Tuning a nanobody against a FimD/PapC C-terminal domain

The surface covered by the binder was a patch of strands and adjoining loops, with both hydrophobic and charged side chains, on a FimD/PapC C-terminal domain-containing protein from Gammaproteobacteria. All structures and outcomes described here were computed, not measured.

Target sequence: QKFDLFNKAIGYAKLDTRKGYQIIGVIRLADGSHPPLGISVKDETSHKELGLVADGGFVYLNGIQDDNKLALRWGDKSCFIQPPNSSNLTTGTAILPCISQN

Starting nanobody sequence: QVQLQESGGGLVMTGGSLRLSCAVSGRTVSSLNVAWFRQAPGKEREFVSGMLWSSGSTYSADSVKDRFTISRDKTKNTVYLQMNSLKPEDTAVYYCAASRFRLEVVTPYPEFYQYWGQGTQVTVSS

In silico complex, binder last:
Amino acid sequence: QKFDLFNKAIGYAKLDTRKGYQIIGVIRLADGSHPPLGISVKDETSHKELGLVADGGFVYLNGIQDDNKLALRWGDKSCFIQPPNSSNLTTGTAILPCISQN
Amino acid sequence: QVQLQESGGGLVMTGGSLRLSCAVSGRTVSSLNVAWFRQAPGKEREFVSGMLWSSGSTYSADSVKDRFTISRDKTKNTVYLQMNSLKPEDTAVYYCAASRFRLEVVTPYPEFYQYWGQGTQVTVSS
Repeated sequence: QKFDLFNKAIGYAKLDTRKGYQIIGVIRLADGSHPPLGISVKDETSHKELGLVADGGFVYLNGIQDDNKLALRWGDKSCFIQPPNSSNLTTGTAILPCISQN
Repeated sequence: QVQLQESGGGLVMTGGSLRLSCAVSGRTVSSLNVAWFRQAPGKEREFVSGMLWSSGSTYSADSVKDRFTISRDKTKNTVYLQMNSLKPEDTAVYYCAASRFRLEVVTPYPEFYQYWGQGTQVTVSS
């Protein structure tokens, strides 16, 4: 089965065609701070960038799958976000705890 | 699963004392960071005091830091909040909450806590 360049278009080359979901959030570290402006938010496994940190720690994340673990890295620091499951999304801006792993 | 049960609430006169207990049960309870929050009628939930499992470090809100002390008994898997010099404005439902996250500091932000108790009422009368 030629998974199908058929969906062709754009390299839906994968078996899993779920589109992912979106989160508008504010990223927050345990001390109340946030990652710097412009830091990439990436899926840890695929390394795909799902969004960029805006001023104040705001982020628009697009293409999230329920099994994603999101990573942010800057300087010698890093933190990780477990996004809420698609079944637990609320309207509005979510607070996204980002857990440091130094 | 982790369960939290508060106890020790009640009615007390201004200037009195109470000790709240949070019993932690379930799997893997020995590594949880625990905090107390409270919610008065018509107000938002606010952080009171918390403790890191790893270091035993504590942090309390400025409004209570000279009157409330958080402590733990590791053998009983129980966290306590000693509340002294109680004031009417301390009247609230008090919740214990626990975090599985590996935290470097006590965090006052509720989004970092995955487990919550049912709450215990504290009423401070004139």

Residues were numbered sequentially along each chain, not by an antibody scheme. Every swap was made in the binder, and each candidate was built on and compared with the current lead, the best design up to that point. The first lead was the starting nanobody, for which the model found no reliable binding pose.

The first candidate changed T to L at position 107 and E to W at position 111, and predicted binding moved downward. These CDR3 swaps traded a hydroxyl and a negative charge for hydrophobic bulk. Neither design docked convincingly, so no contact explained the decline, and the swaps were dropped.

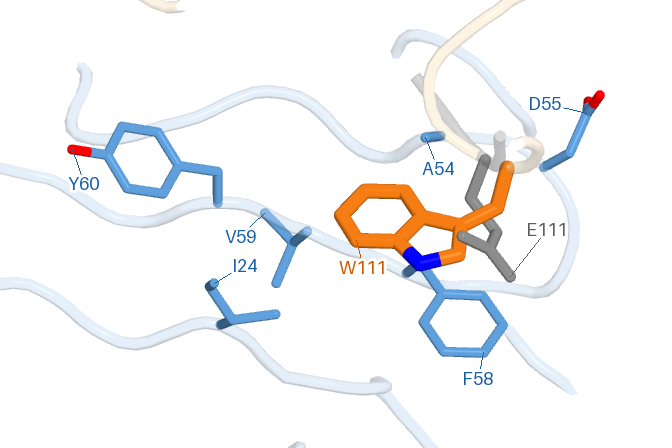
E to W at position 111, overlaid near target I24, F58 and Y60, with the old side chain gray, the new one orange and target residues blue. Only one of the repeated predictions is pictured each time, with dashes for its possible hydrogen bonds; the text follows the consensus of the predictions, so the two can differ.

With F to G at position 101, R to D at position 102 and V to A at position 105, the modelled association was disfavored relative to the starting design. CDR3 lost hydrophobic surface and had one charge reversed, but the pose remained too uncertain to suggest which mattered.

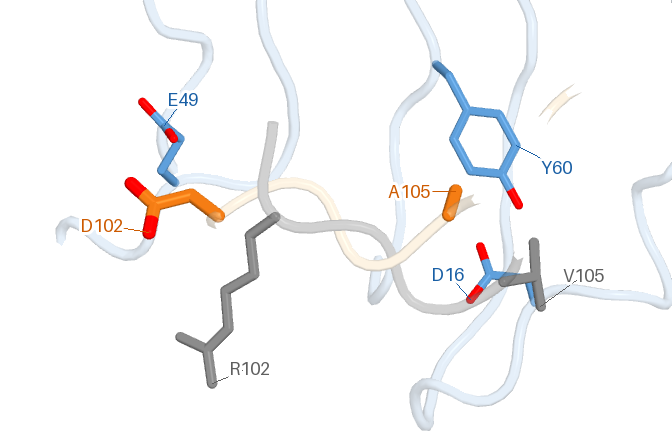
V to A at position 105 and R to D at position 102, overlaid near target D16, E49 and Y60.

The binder with L to P at position 103 and Y to F at position 109 was expected to bind less avidly than the current lead. Proline restricts the backbone and phenylalanine lacks tyrosine's hydroxyl, but again there was no dependable pose to interpret. The starting design remained the lead.

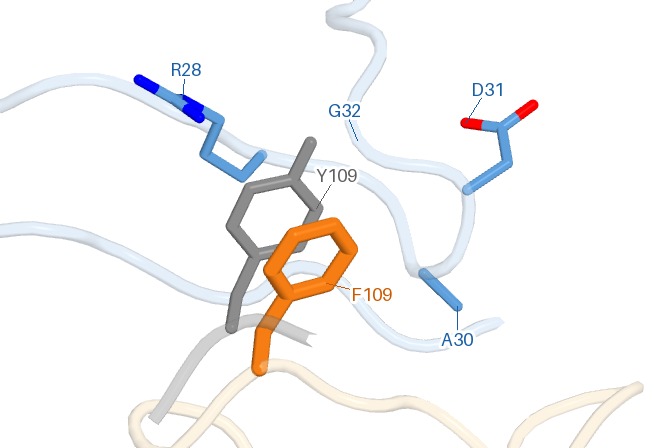
Y to F at position 109, with target R28, A30, D31 and G32.

With S to D at position 55, the binder's hold was predicted to tighten. A credible pose appeared, yet the new CDR2 aspartate made no consistent contact with the target, so any benefit was presumably indirect. This candidate became the current lead.

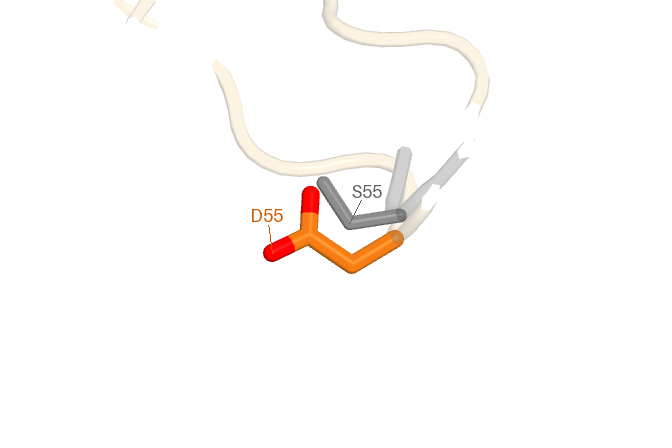
S to D at position 55, with no target residue close enough to draw.

The next candidate combined L to R at position 52, W to S at position 53 and F to Y at position 101, a probable improvement according to the model. The two CDR2 positions had no lasting target contact before or after. In CDR3, Y101 rested against target I99 as the phenylalanine had, and binder E104 gained a hydrogen bond to target S100. The gain could not be assigned to one swap, and all three were carried forward.

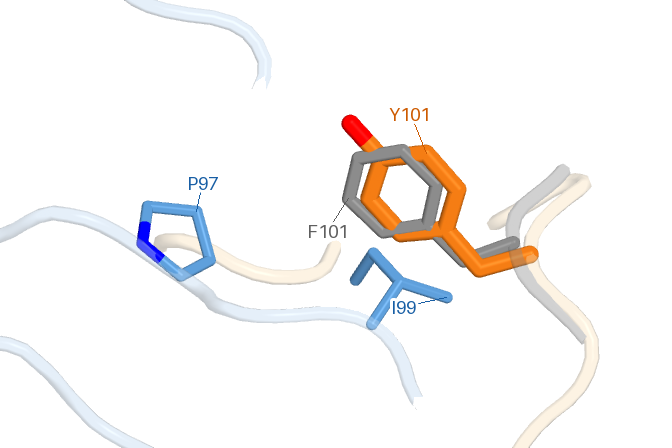
F to Y at position 101, with target P97 and I99.

After R to P at position 102, predicted binding moved sharply downward. The arginine had only grazed target I99 and S100, yet the pose became unreliable without it. Proline may have distorted CDR3, since it restricts backbone angles and removes an amide hydrogen. The swap was discarded.

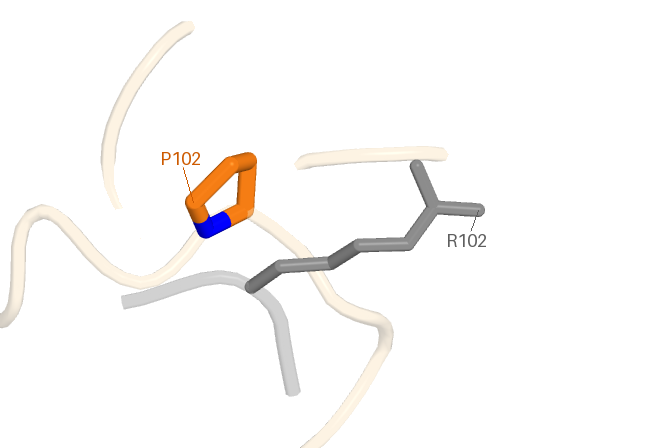
R to P at position 102 in an overlay, with no target residue close enough to draw.

For the binder carrying E to Y at position 111 and F to Y at position 112, the computed association was strongly disfavored. In the current lead, E111 formed a salt bridge with target R28 and lay against target I95 and P97, while F112 nestled among target R28, L29, A30, P97 and I99. The candidate had no settled pose and was dropped. Losing the charge pair, or bringing a hydroxyl into a largely nonpolar site, could each have been responsible.

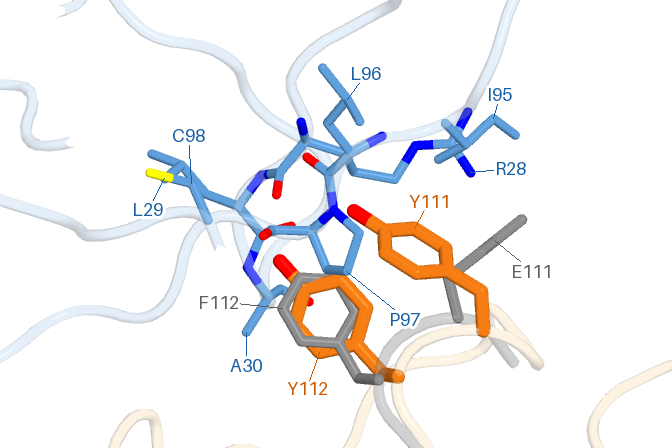
F to Y at position 112 and E to Y at position 111, overlaid near target R28, A30, I95 and P97.

The candidate with V to M at position 34, R to P at position 102 and Q to N at position 114 was expected to bind far less avidly than the current lead, and was not kept. Neither V34 in CDR1 nor Q114 in CDR3 had been in regular contact with the target. The proline had already unsettled the pose by itself, so the same result here said little about its companions.

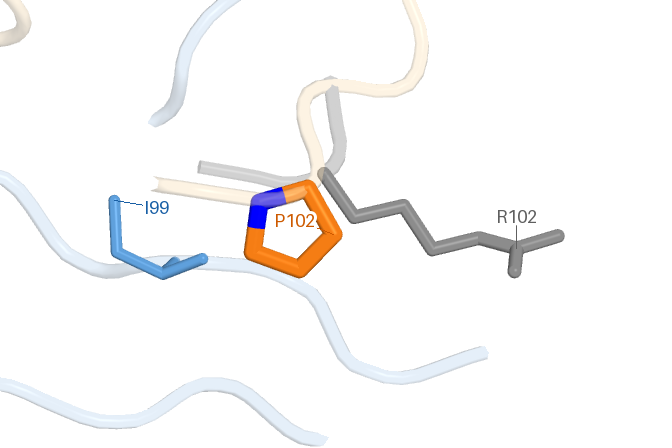
R to P at position 102, with target I99.

With Y to D at position 109 and F to H at position 112, the hold was predicted to loosen greatly. Binder Y109 had lain against target R28 and G32. Aspartate might seem a natural partner for arginine, but it gave up the ring's broad surface, while histidine made position 112 more polar. No reliable pose survived, and the lead stood.

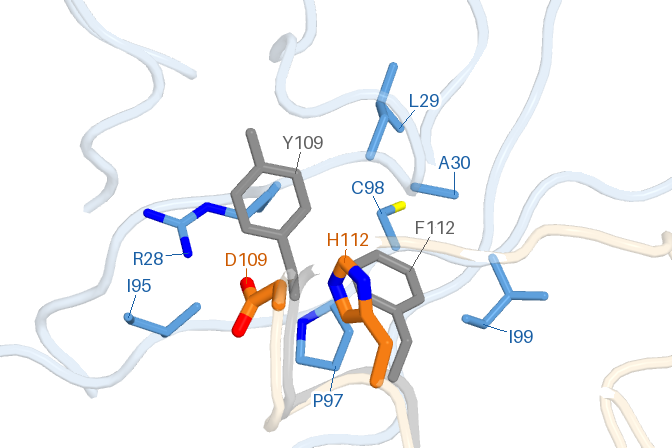
F to H at position 112 and Y to D at position 109, overlaid near target R28, A30, P97 and I99.

Changing L to N at position 103 and F to I at position 112 was, by the model, a probable and severe impairment. Binder L103 had only brushed target A30, whereas F112 had been central to the interface. Isoleucine kept that position hydrophobic, so the loss of the pose hinted that size and flat shape mattered too, although the asparagine could not be excluded. Both swaps were dropped.

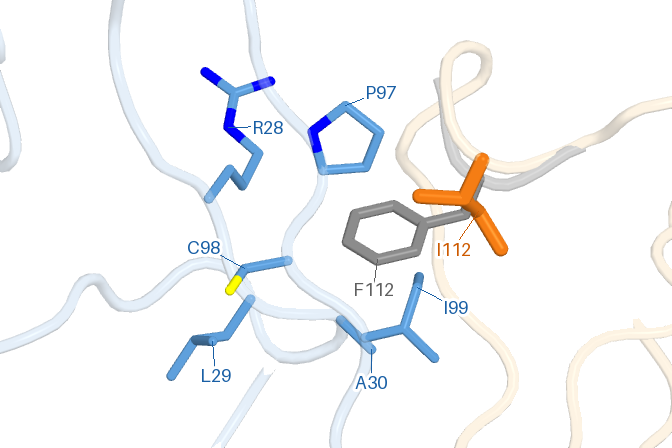
F to I at position 112, overlaid near target R28, L29, A30, P97 and I99.

After Y to F at position 101, a return to the original residue, predicted binding moved downward. Both rings leaned on target I99, so the contacts did not explain the difference. This single swap did show a modelled preference for tyrosine, which stayed.

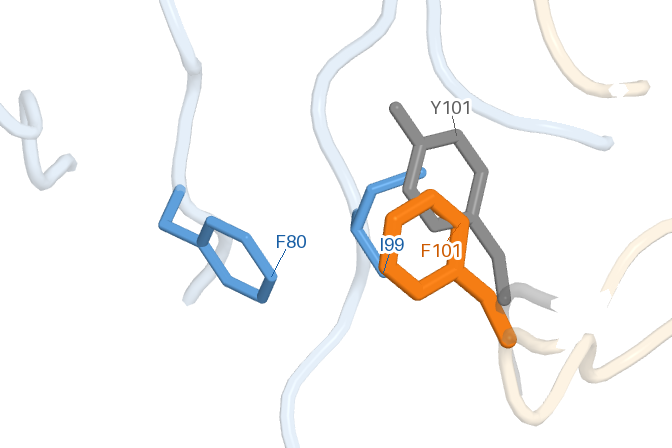
Y to F at position 101, with target F80 and I99.

For T to N at position 107, the modelled association was strongly disfavored. The threonine had sat against target A30 and hydrogen bonded to its backbone, and with asparagine the binder no longer docked convincingly. Asparagine can also form hydrogen bonds, but its different reach and lack of a methyl group probably suited this close fit poorly. Threonine was retained.

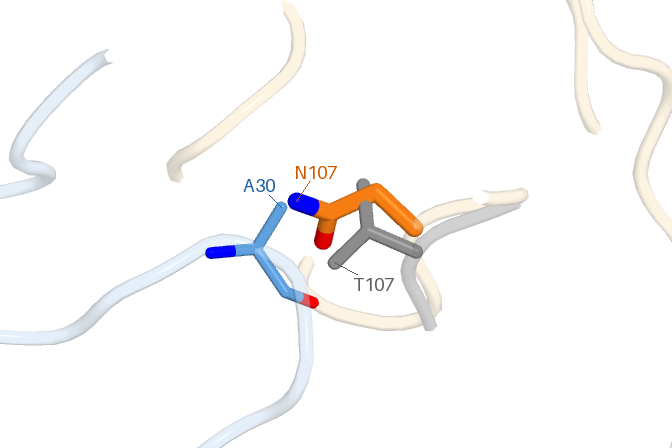
T to N at position 107, overlaid near target A30.

The binder with N to D at position 33 and Q to N at position 114 was expected to bind far more avidly, and it became the current lead. Neither position, one in CDR1 and the other in CDR3, held a target contact before or after. Binder Y101 now reached target F80 as well as I99, while E104 touched target S100 without its earlier hydrogen bond. A shift in loop positioning was plausible, but the contacts did not establish the cause or separate the two swaps.

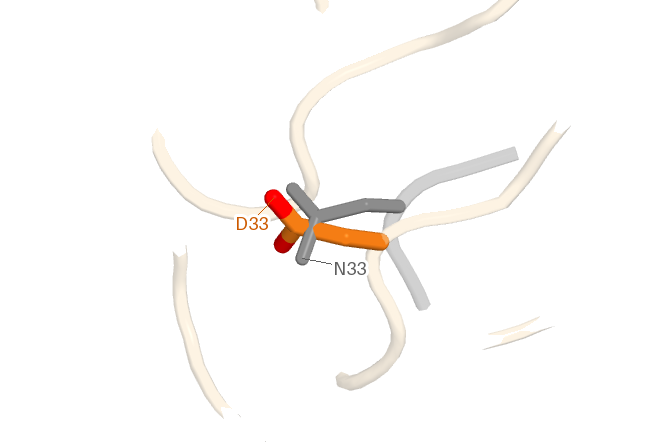
N to D at position 33, with no target residue close enough to draw.

With E to D at position 111 and F to Y at position 112, the hold was predicted to loosen greatly, and the lead was unchanged. The negative charge was preserved this time, yet the pose was lost. The shorter aspartate may have fallen short of target R28, or tyrosine, shared with the earlier candidate at these positions, may have fitted badly beside target P97 and I99.

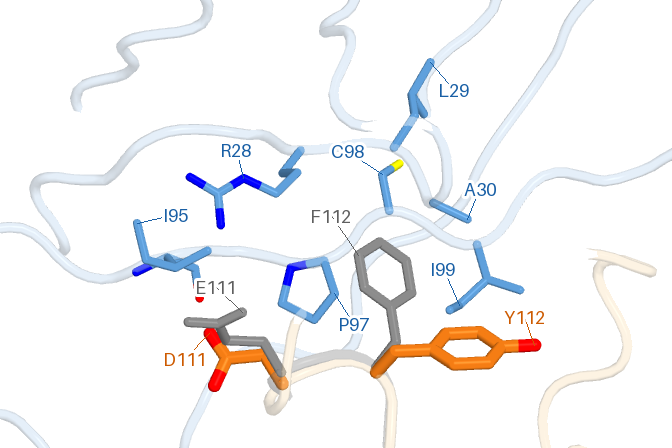
F to Y at position 112 and E to D at position 111, overlaid near target R28, A30, I95 and P97.

Swapping Y to Q at position 101 and F to M at position 112 was computed to be a probable large impairment. It removed both rings that met target I99, including the one reaching target F80. Flexible side chains presumably covered this hydrophobic surface less well. The candidate lacked a trustworthy pose and was set aside.

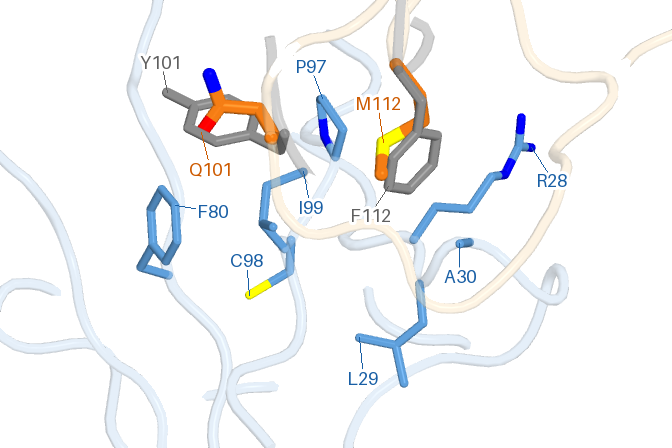
F to M at position 112 and Y to Q at position 101, overlaid near target R28, F80, P97 and I99.

After Y to T at position 101, Y to A at position 109 and F to L at position 112, predicted binding moved steeply downward. The smaller side chains likely left gaps along the surface from target F80 and I99 across to R28 and G32. The pose became uncertain, and none of the swaps was kept.

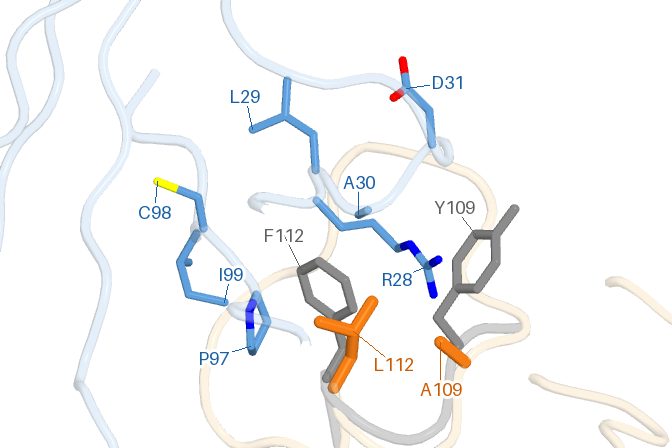
F to L at position 112 and Y to A at position 109, overlaid near target R28, A30, D31 and P97.

For the binder carrying Y to L at position 109, E to I at position 111 and F to Q at position 112, the computed association was strongly disfavored. Every binder side chain that had met target R28 was replaced, removing the salt bridge and the rings together. That probably explained the absence of a settled pose, and the current lead remained.

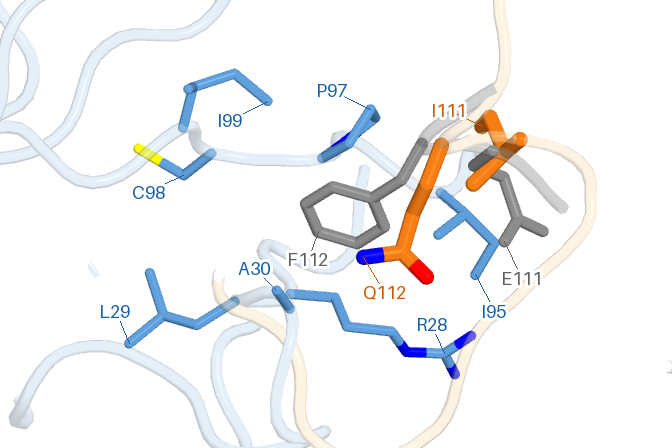
F to Q at position 112 and E to I at position 111, overlaid near target R28, A30, I95 and P97.

The best design overall carried N to D at position 33, L to R at 52, W to S at 53, S to D at 55, F to Y at 101 and Q to N at 114. It was predicted to bind far better than the start, with moderate confidence in its interface.

Final sequence: QVQLQESGGGLVMTGGSLRLSCAVSGRTVSSLDVAWFRQAPGKEREFVSGMRSSDGSTYSADSVKDRFTISRDKTKNTVYLQMNSLKPEDTAVYYCAASRYRLEVVTPYPEFYNYWGQGTQVTVSS

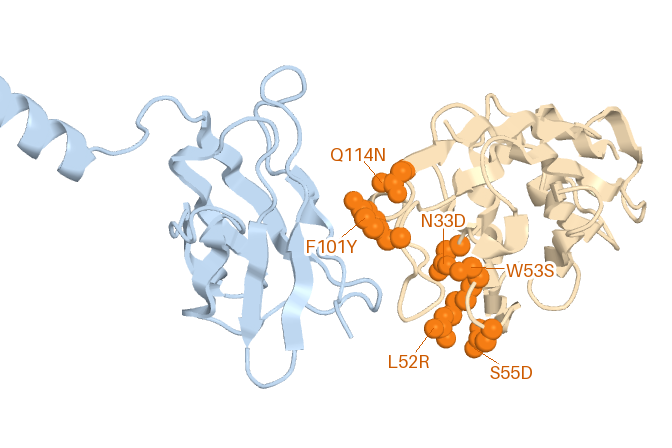
The whole final complex, with the target pale blue, the binder pale orange and side chains that differ from the start as orange spheres.

The predictions favored an interface carried by CDR3. At binder position 112 they favored phenylalanine, set among target R28, L29, A30, P97 and I99, with glutamate at 111 to pair with target R28 and tyrosine at 109 against target R28 and G32. These three were only ever changed alongside other positions, so their individual importance remained an inference. Single swaps supported tyrosine at 101, over target F80 and I99, and threonine at 107, bonded to the backbone of target A30. Binder V105, against target A30 and D31, and E104, against target S100, completed the surface.

The changes to avoid, by these predictions, were proline at 102, asparagine at 107, and combinations that replaced F112 or disturbed the glutamate and aromatic rings around it. Most of the swaps retained, including the aspartates at 33 and 55, made no steady contact with the target. The predictions thus favored preserving the CDR3 contact face while varying the positions around it.